Changes to a minibinder against pantetheine-phosphate adenylyltransferase

The target was pantetheine-phosphate adenylyltransferase from Skermanella, an enzyme of coenzyme A biosynthesis.

Target sequence, possibly a single domain: MKIGLYAGSFDPFQLGHLDVAIRAARLLDSLYIGVGVNPEKHGGLFAPMDRVEMVRQTLNWHLQSTPNDAPAIDRVQVVQYNTLVNEAADQFGAHYLVRGMRASDDFSEEWDLAGVLYKTAPHLEFVHLMARPAHIFERSKYVRQLAMFGSPDLEKFVAPPVAHALQTKFSKSP

Starting binder: KRPPTKKEQKEIKAGLKAVKDKYEADGDATDAEMDEAVEEFKNEMQSKFDAEAANQVMIENIFEEMANQ

Structure prediction before any mutation:
Amino acid sequence: MKIGLYAGSFDPFQLGHLDVAIRAARLLDSLYIGVGVNPEKHGGLFAPMDRVEMVRQTLNWHLQSTPNDAPAIDRVQVVQYNTLVNEAADQFGAHYLVRGMRASDDFSEEWDLAGVLYKTAPHLEFVHLMARPAHIFERSKYVRQLAMFGSPDLEKFVAPPVAHALQTKFSKSP
Amino acid sequence: KRPPTKKEQKEIKAGLKAVKDKYEADGDATDAEMDEAVEEFKNEMQSKFDAEAANQVMIENIFEEMANQ
Repeated sequence: MKIGLYAGSFDPFQLGHLDVAIRAARLLDSLYIGVGVNPEKHGGLFAPMDRVEMVRQTLNWHLQSTPNDAPAIDRVQVVQYNTLVNEAADQFGAHYLVRGMRASDDFSEEWDLAGVLYKTAPHLEFVHLMARPAHIFERSKYVRQLAMFGSPDLEKFVAPPVAHALQTKFSKSP
Repeated sequence: KRPPTKKEQKEIKAGLKAVKDKYEADGDATDAEMDEAVEEFKNEMQSKFDAEAANQVMIENIFEEMANQ
């Protein structure tokens, strides 16, 4: 049984992440989307439970507009983890680590990471998915900054419930 | 809504780049530290210039960064 883990901070989950998740779910029998919690670092725009809920809301929103993806979405579970990614993979029984790549600089970093992982956790395998052209520029850092600046274009980068959460986060006055 | 002035465009884009470059050169900077610095810069520009025009320039700058990756 081919079980994968797509791990990230997802702060917030954006349409490029969704594209990778759906494509991975089609290749595998089961997919965990793992929202990472770093107990030694504070900060992050959204609490981990809110990030988990936004991932679930994004999947539900996608299903409404794309019902043909129902079998892929049915394979997905959204979870938190607070360990190293290899330990989280073992916890969920995943043998495949799903990673997205957007640019050539990402490839160099992914190559170095894979080298270390294959030495320390040789039972795990990377599944690297290159971003489709529509998603090459999508990064959570840009989404957060656009929201901070009051951009009206958030729904071009995130699902509507995530855009709503971003607008709420930055629209409250002191 | 008026378009941003040349002064607003020049000062905001240069300043935002300088803030981000400082944090990108620091290999230990976190996303939260970068976001705090960017928000502080936003507040400074909104105080110095028209807030809506400043936000428009900063948004345009983000799209330019995305296109140059």

The site centred on a target helix presenting charged K141 and R144, polar Q145, and the largely nonpolar Y142, L146, M148 and F149, with F137 and F157 nearby. The binder, a 69-residue protein, faced it with three helices. Residues numbered above 100 belong to the target, and lower numbers to the binder unless stated otherwise.

Nothing was measured in the lab: every structure and every effect came from computational prediction. Each variant was built on and compared with the template, the leading design at that point, which was initially the starting binder.

1. K42M increased predicted affinity. In helix 2, the lysine had rested against the target's M148 and F149, and methionine kept both partners. An uncharged chain of similar length probably suited this greasy patch better, since covering a charge costs favorable interactions with water. Q69, at the binder's tip, also gained a hydrogen bond to Y142. This variant became the template.

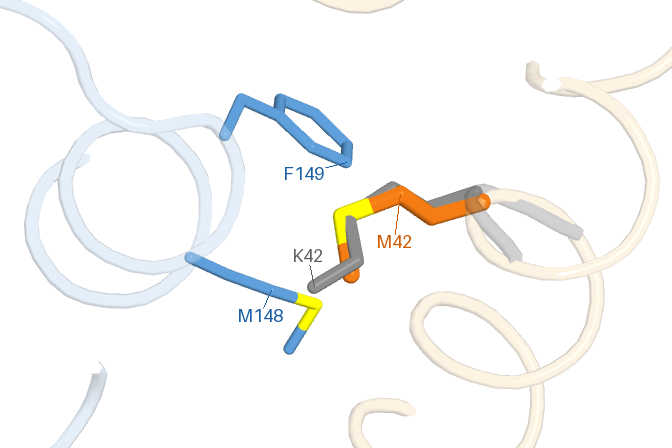
K42M beside the target's M148 and F149, with the old side chain in gray, the new one in orange and target residues in blue. Only one of the repeated predictions is pictured each time, with dashes for its possible hydrogen bonds; the discussion ignores those that don't recur across predictions.

2. K20R/E24I/D35G/F63Y was predicted to bind much worse. Helix 1 lost the hydrogen bond from K20 to Q145 and the salt bridge from E24 to K141, while helix 2 lost the bridge from D35 to R144. Y63 kept its contacts with L146 and F157 and added hydrogen bonds to S151 and D153. Any benefit from those was apparently outweighed, although no change was tested separately.

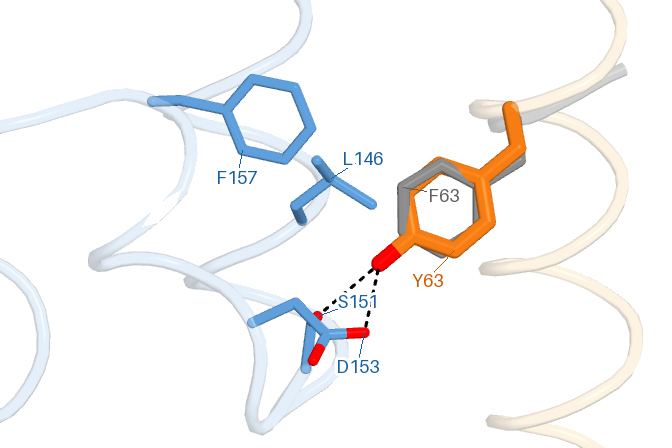
F63Y with the target's L146, S151, D153 and F157.

3. With M58G, predicted affinity fell sharply. The methionine in helix 3 had lain against the target's F149, and without it the binder could not be placed reliably. Glycine offers no side chain to cover an aromatic ring and also tends to destabilize helices, so either effect could have contributed.

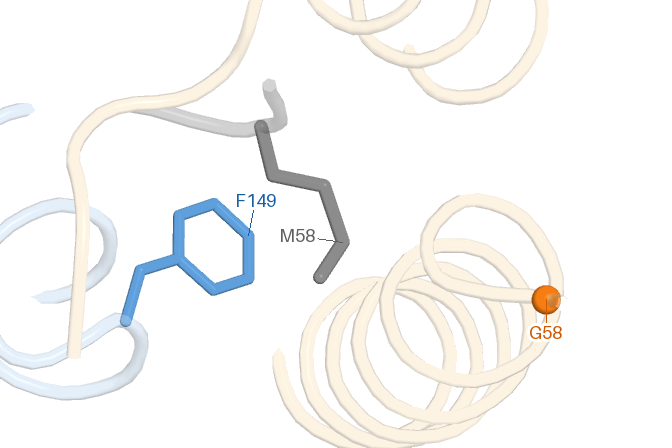
M58G near the target's F149, with the variant overlaid on the template's pose.

4. N43Y left predicted affinity essentially unchanged. The asparagine in helix 2 had no consistent partner, and the longer tyrosine only grazed S173 and P174 at the end of the target chain. Such a peripheral contact probably buried too little surface to matter. The template kept N43.

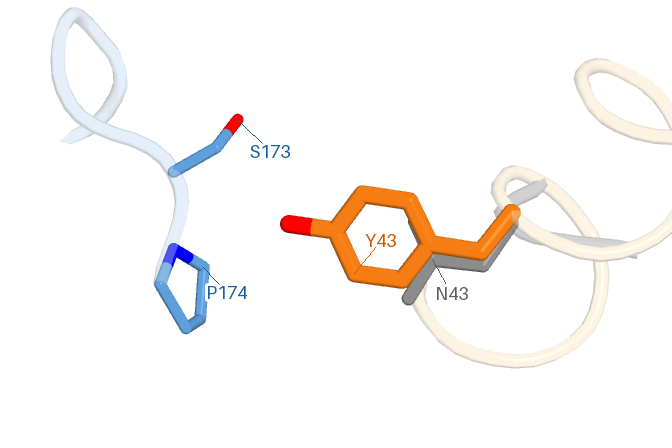
N43Y with the target's S173 and P174.

5. M34W/I59H/F63S/M66F came out far behind in the prediction. No dependable binding arrangement emerged. M34 had been marginal, but helix 3 had set I59 against F149 and S151, F63 against L146 and F157, and M66 against F137, Y142 and F157. Making two of these positions polar plausibly spoiled that hydrophobic face, though the new rings at 34 and 66 may also have fitted poorly.

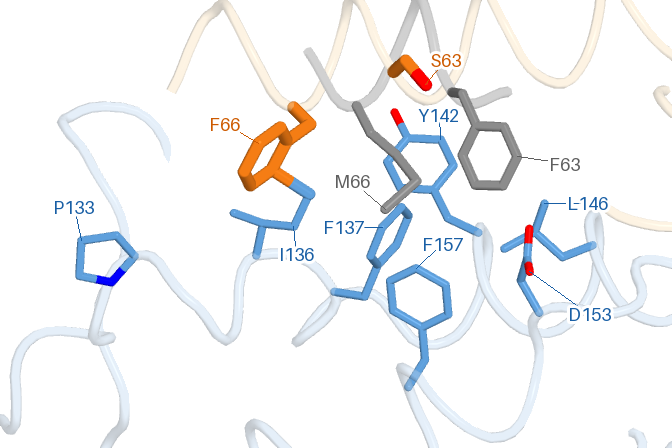
M66F and F63S among target residues including F137, Y142, L146 and F157.

6. L16I/D31N/D35P/E65D was computed to be strongly unfavorable. The binder's position became uncertain. In the template, L16 had touched F149, E65 had touched Y142, and both D31 and D35 had formed salt bridges with R144. The variant removed both of those negative charges and put a helix-breaking proline into helix 2, either of which might explain the loss.

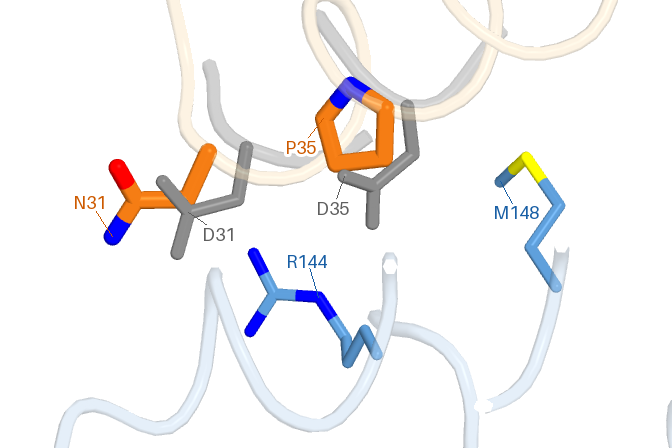
D31N and D35P near the target's R144 and M148, with the variant superimposed on the template's pose.

7. For E24R/M34L/E39D/I59F, predicted affinity was far lower. The complex was too uncertain for new contacts to be read. E24R put a positive charge where an acid had paired with the target's K141, and I59F put a bulky ring where isoleucine had met F149 and S151. Repulsion and crowding were both plausible, but could not be separated from shortening E39 beside M148 or replacing M34.

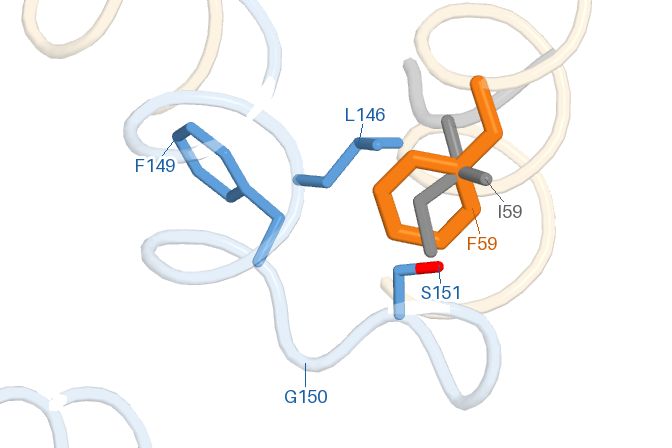
I59F with the target's L146, F149, G150 and S151.

8. M42Q/N55D/E65S/Q69R decreased predicted affinity. Q69 had made hydrogen bonds to S104, R139 and Y142, whereas arginine merely brushed F137, and K20 lost its bond to Q145. Q42 still met F149 and bonded to the backbone of M148, D55 sat more firmly against F149, and S65 retained Y142. The lost hydrogen bonds, or the polar group at 42, may have outweighed those gains.

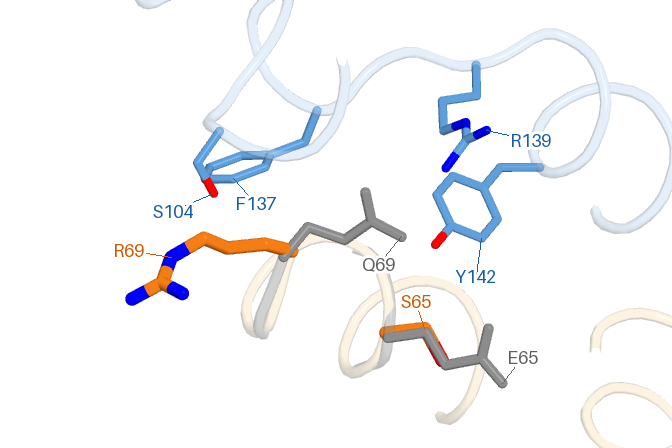
Q69R and E65S with the target's S104, F137, R139 and Y142.

9. D35W caused a large drop in predicted affinity. Tryptophan spread across the target's R144, Q145 and M148 but could not replace the aspartate's salt bridge. D31 also lost its bridge to R144, and T30 lost contact with the target's K41. This single change suggested that charge pairing here was worth more than added nonpolar surface.

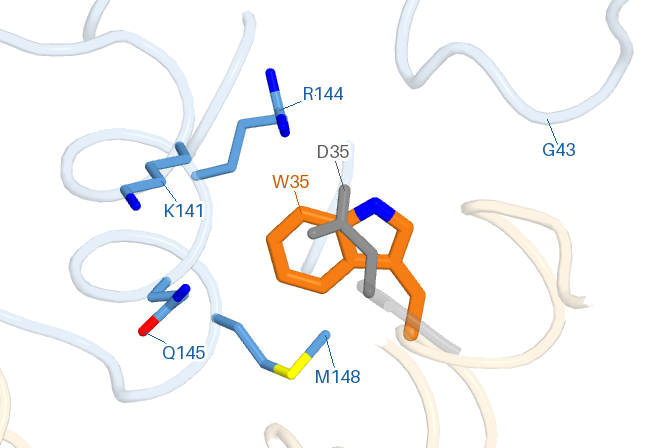
D35W with the target's G43, K141, R144, Q145 and M148.

10. D35V/V38I/M58R/F63E was predicted to bind far worse. It yielded no trustworthy pose. The acid that had paired with R144 was gone, and charges replaced M58 beside F149 and F63 beside L146 and F157, where hydrophobic surroundings would be expected to disfavor them. Any effect of the modest enlargement at 38, next to M148 and F149, was hidden.

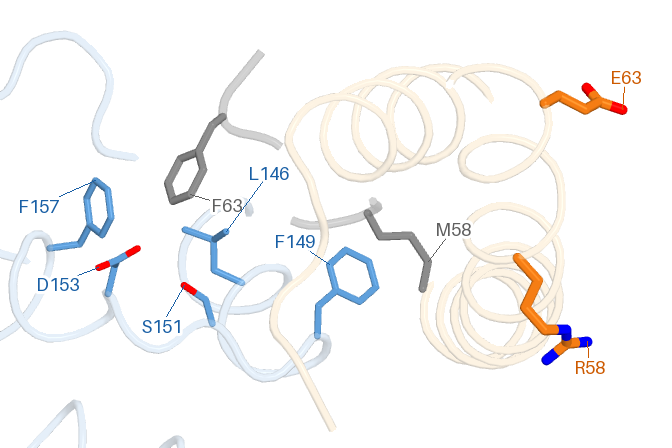
F63E and M58R near the target's L146, F149, S151, D153 and F157, with the variant overlaid on the template's pose.

11. N55W lowered predicted affinity substantially. The asparagine in helix 3 had only skimmed the target's F149, and the much larger tryptophan did no more than that. These contacts did not explain the size of the loss.

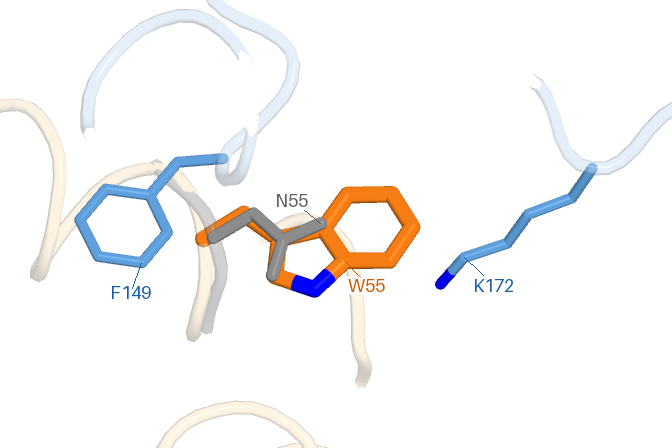
N55W with the target's F149 and K172.

12. I62Y was computed to be highly unfavorable. From helix 3, isoleucine had nestled among the target's Y142, Q145, L146 and F149, but tyrosine kept only Y142 and L146. K20 lost its bond to Q145, E65 parted from Y142, and T30 from the target's K41. The ring was probably too large for this central position and shifted its neighbors.

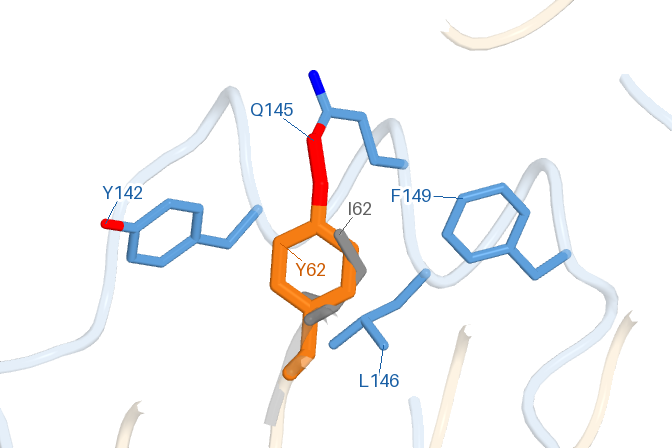
I62Y with the target's Y142, Q145, L146 and F149.

13. Predicted affinity decreased greatly with E24R/D31F/A32E/F63R. The binder had no well-defined placement. The acids that had paired with K141 and R144 at positions 24 and 31 were removed, and a charge replaced the ring lying against L146 and F157. Glutamate also added bulk where A32 had lightly touched the target's G43. Several of these could have been costly.

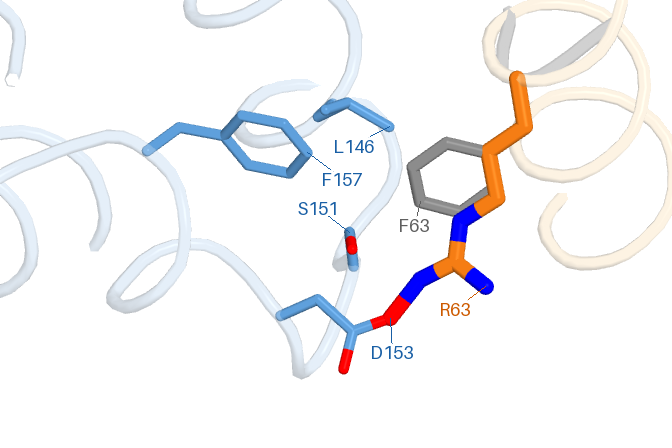
F63R with the target's L146, S151, D153 and F157.

14. T30Y/V38F/M58I/I59F finished well behind the template in the prediction. Its docking could not be resolved with confidence. V38, M58 and I59 had all bordered F149, so two new rings and a branched chain may have overcrowded that area despite remaining hydrophobic. The effect of replacing loop residue T30, beside the target's K41, was unknown.

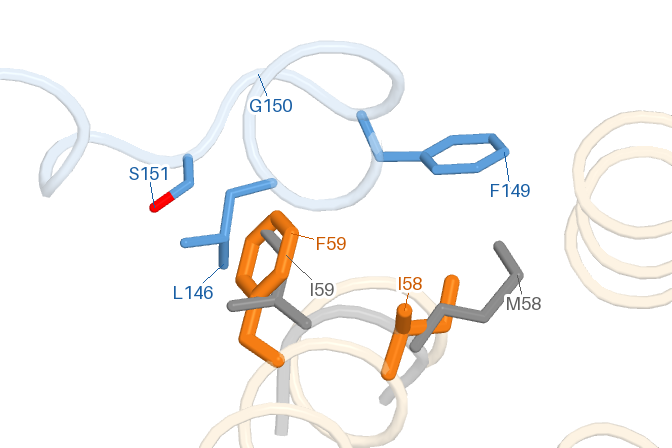
I59F and M58I with the target's L146, F149, G150 and S151.

15. I62M gave a much lower predicted affinity. Methionine reached the same target residues as isoleucine, Y142, Q145, L146 and F149, and only the contact between E65 and Y142 disappeared. That scarcely accounted for so large a loss. Taken with I62Y, it hinted that the position preferred a compact, branched side chain.

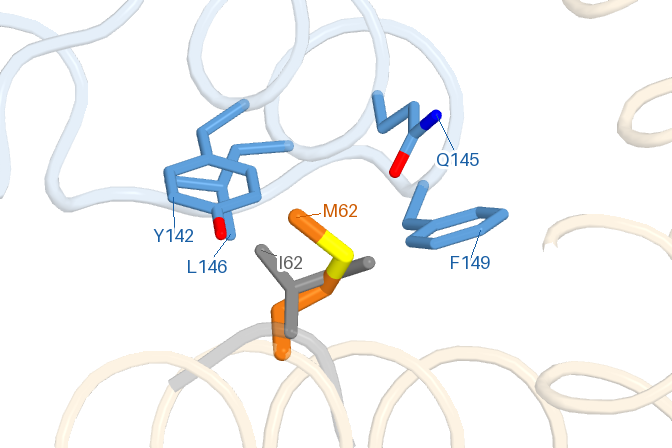
I62M with the target's Y142, Q145, L146 and F149.

16. M58V was predicted to bind considerably worse. Valine still touched the target's F149, but L16 and I62 both lost contact with that ring. Since glycine had also fared poorly, methionine's length may have been needed to organize the cluster around F149. Its greater compatibility with a helix could also have mattered.

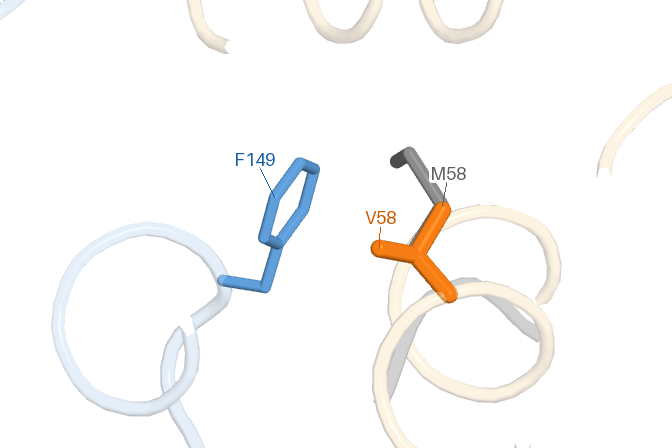
M58V beside the target's F149.

17. V38I/E39Q/N43Y/I62V came out ahead in the prediction. I38 kept M148 and F149 and also reached Q145, while the smaller, still branched V62 gave up Q145 but held Y142, L146 and F149. The two may have complemented each other. Q39 stayed against M148 without a charge, and Y43 now rested on P174. N43Y alone had been neutral and the others were never isolated, so the credit belonged to the set, which became the template.

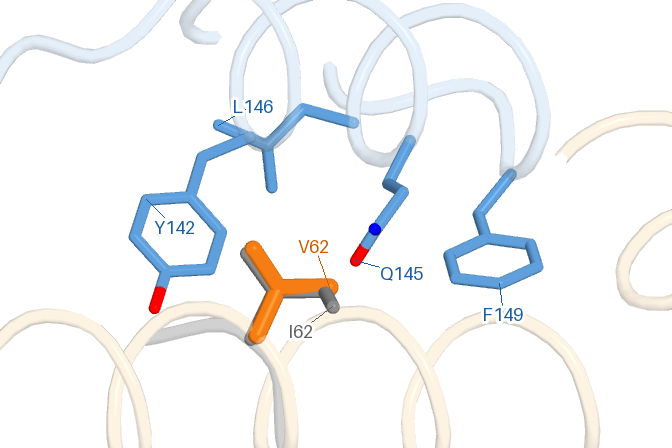
I62V with the target's Y142, Q145, L146 and F149.

Variant 17 was the best design overall. It carried V38I/E39Q/K42M/N43Y/I62V relative to the starting binder, with a confidently modelled interface and a far higher predicted affinity.

Final binder: KRPPTKKEQKEIKAGLKAVKDKYEADGDATDAEMDEAIQEFMYEMQSKFDAEAANQVMIENVFEEMANQ

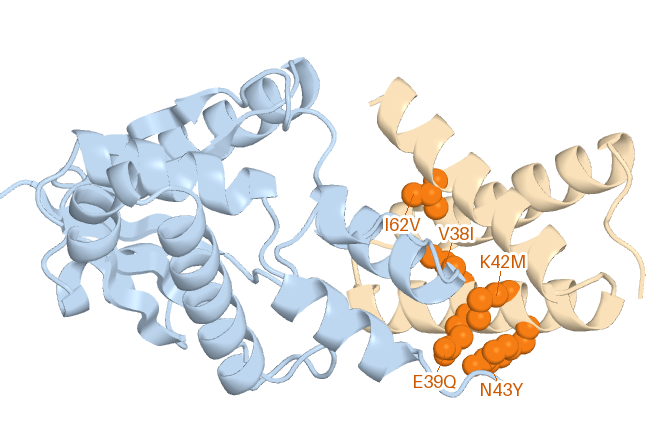
The final complex, with the target in pale blue, the binder in pale orange and side chains differing from the start as orange spheres.

The predictions favored a closely fitted hydrophobic core around the target's F149, supplied by binder L16, I38, M42, M58, I59 and V62. Single changes supported methionine over lysine at 42, methionine over glycine or valine at 58, and isoleucine over tyrosine or methionine at 62, where valine also served in the final combination. F63 and M66 extended this nonpolar face over L146, F157, F137 and Y142, although they were only ever changed in groups.

Around that core, the predictions favored complementary polar groups: acids at 31 and 35 for R144, an acid at 24 for K141, and hydrogen-bonding side chains at 20 and 69 for Q145 and Y142. Of these, only position 35 was tested alone. They disfavored large rings at 35, 55 and 62, and also combinations that removed salt bridges, put charges into the core or placed glycine or proline in a helix.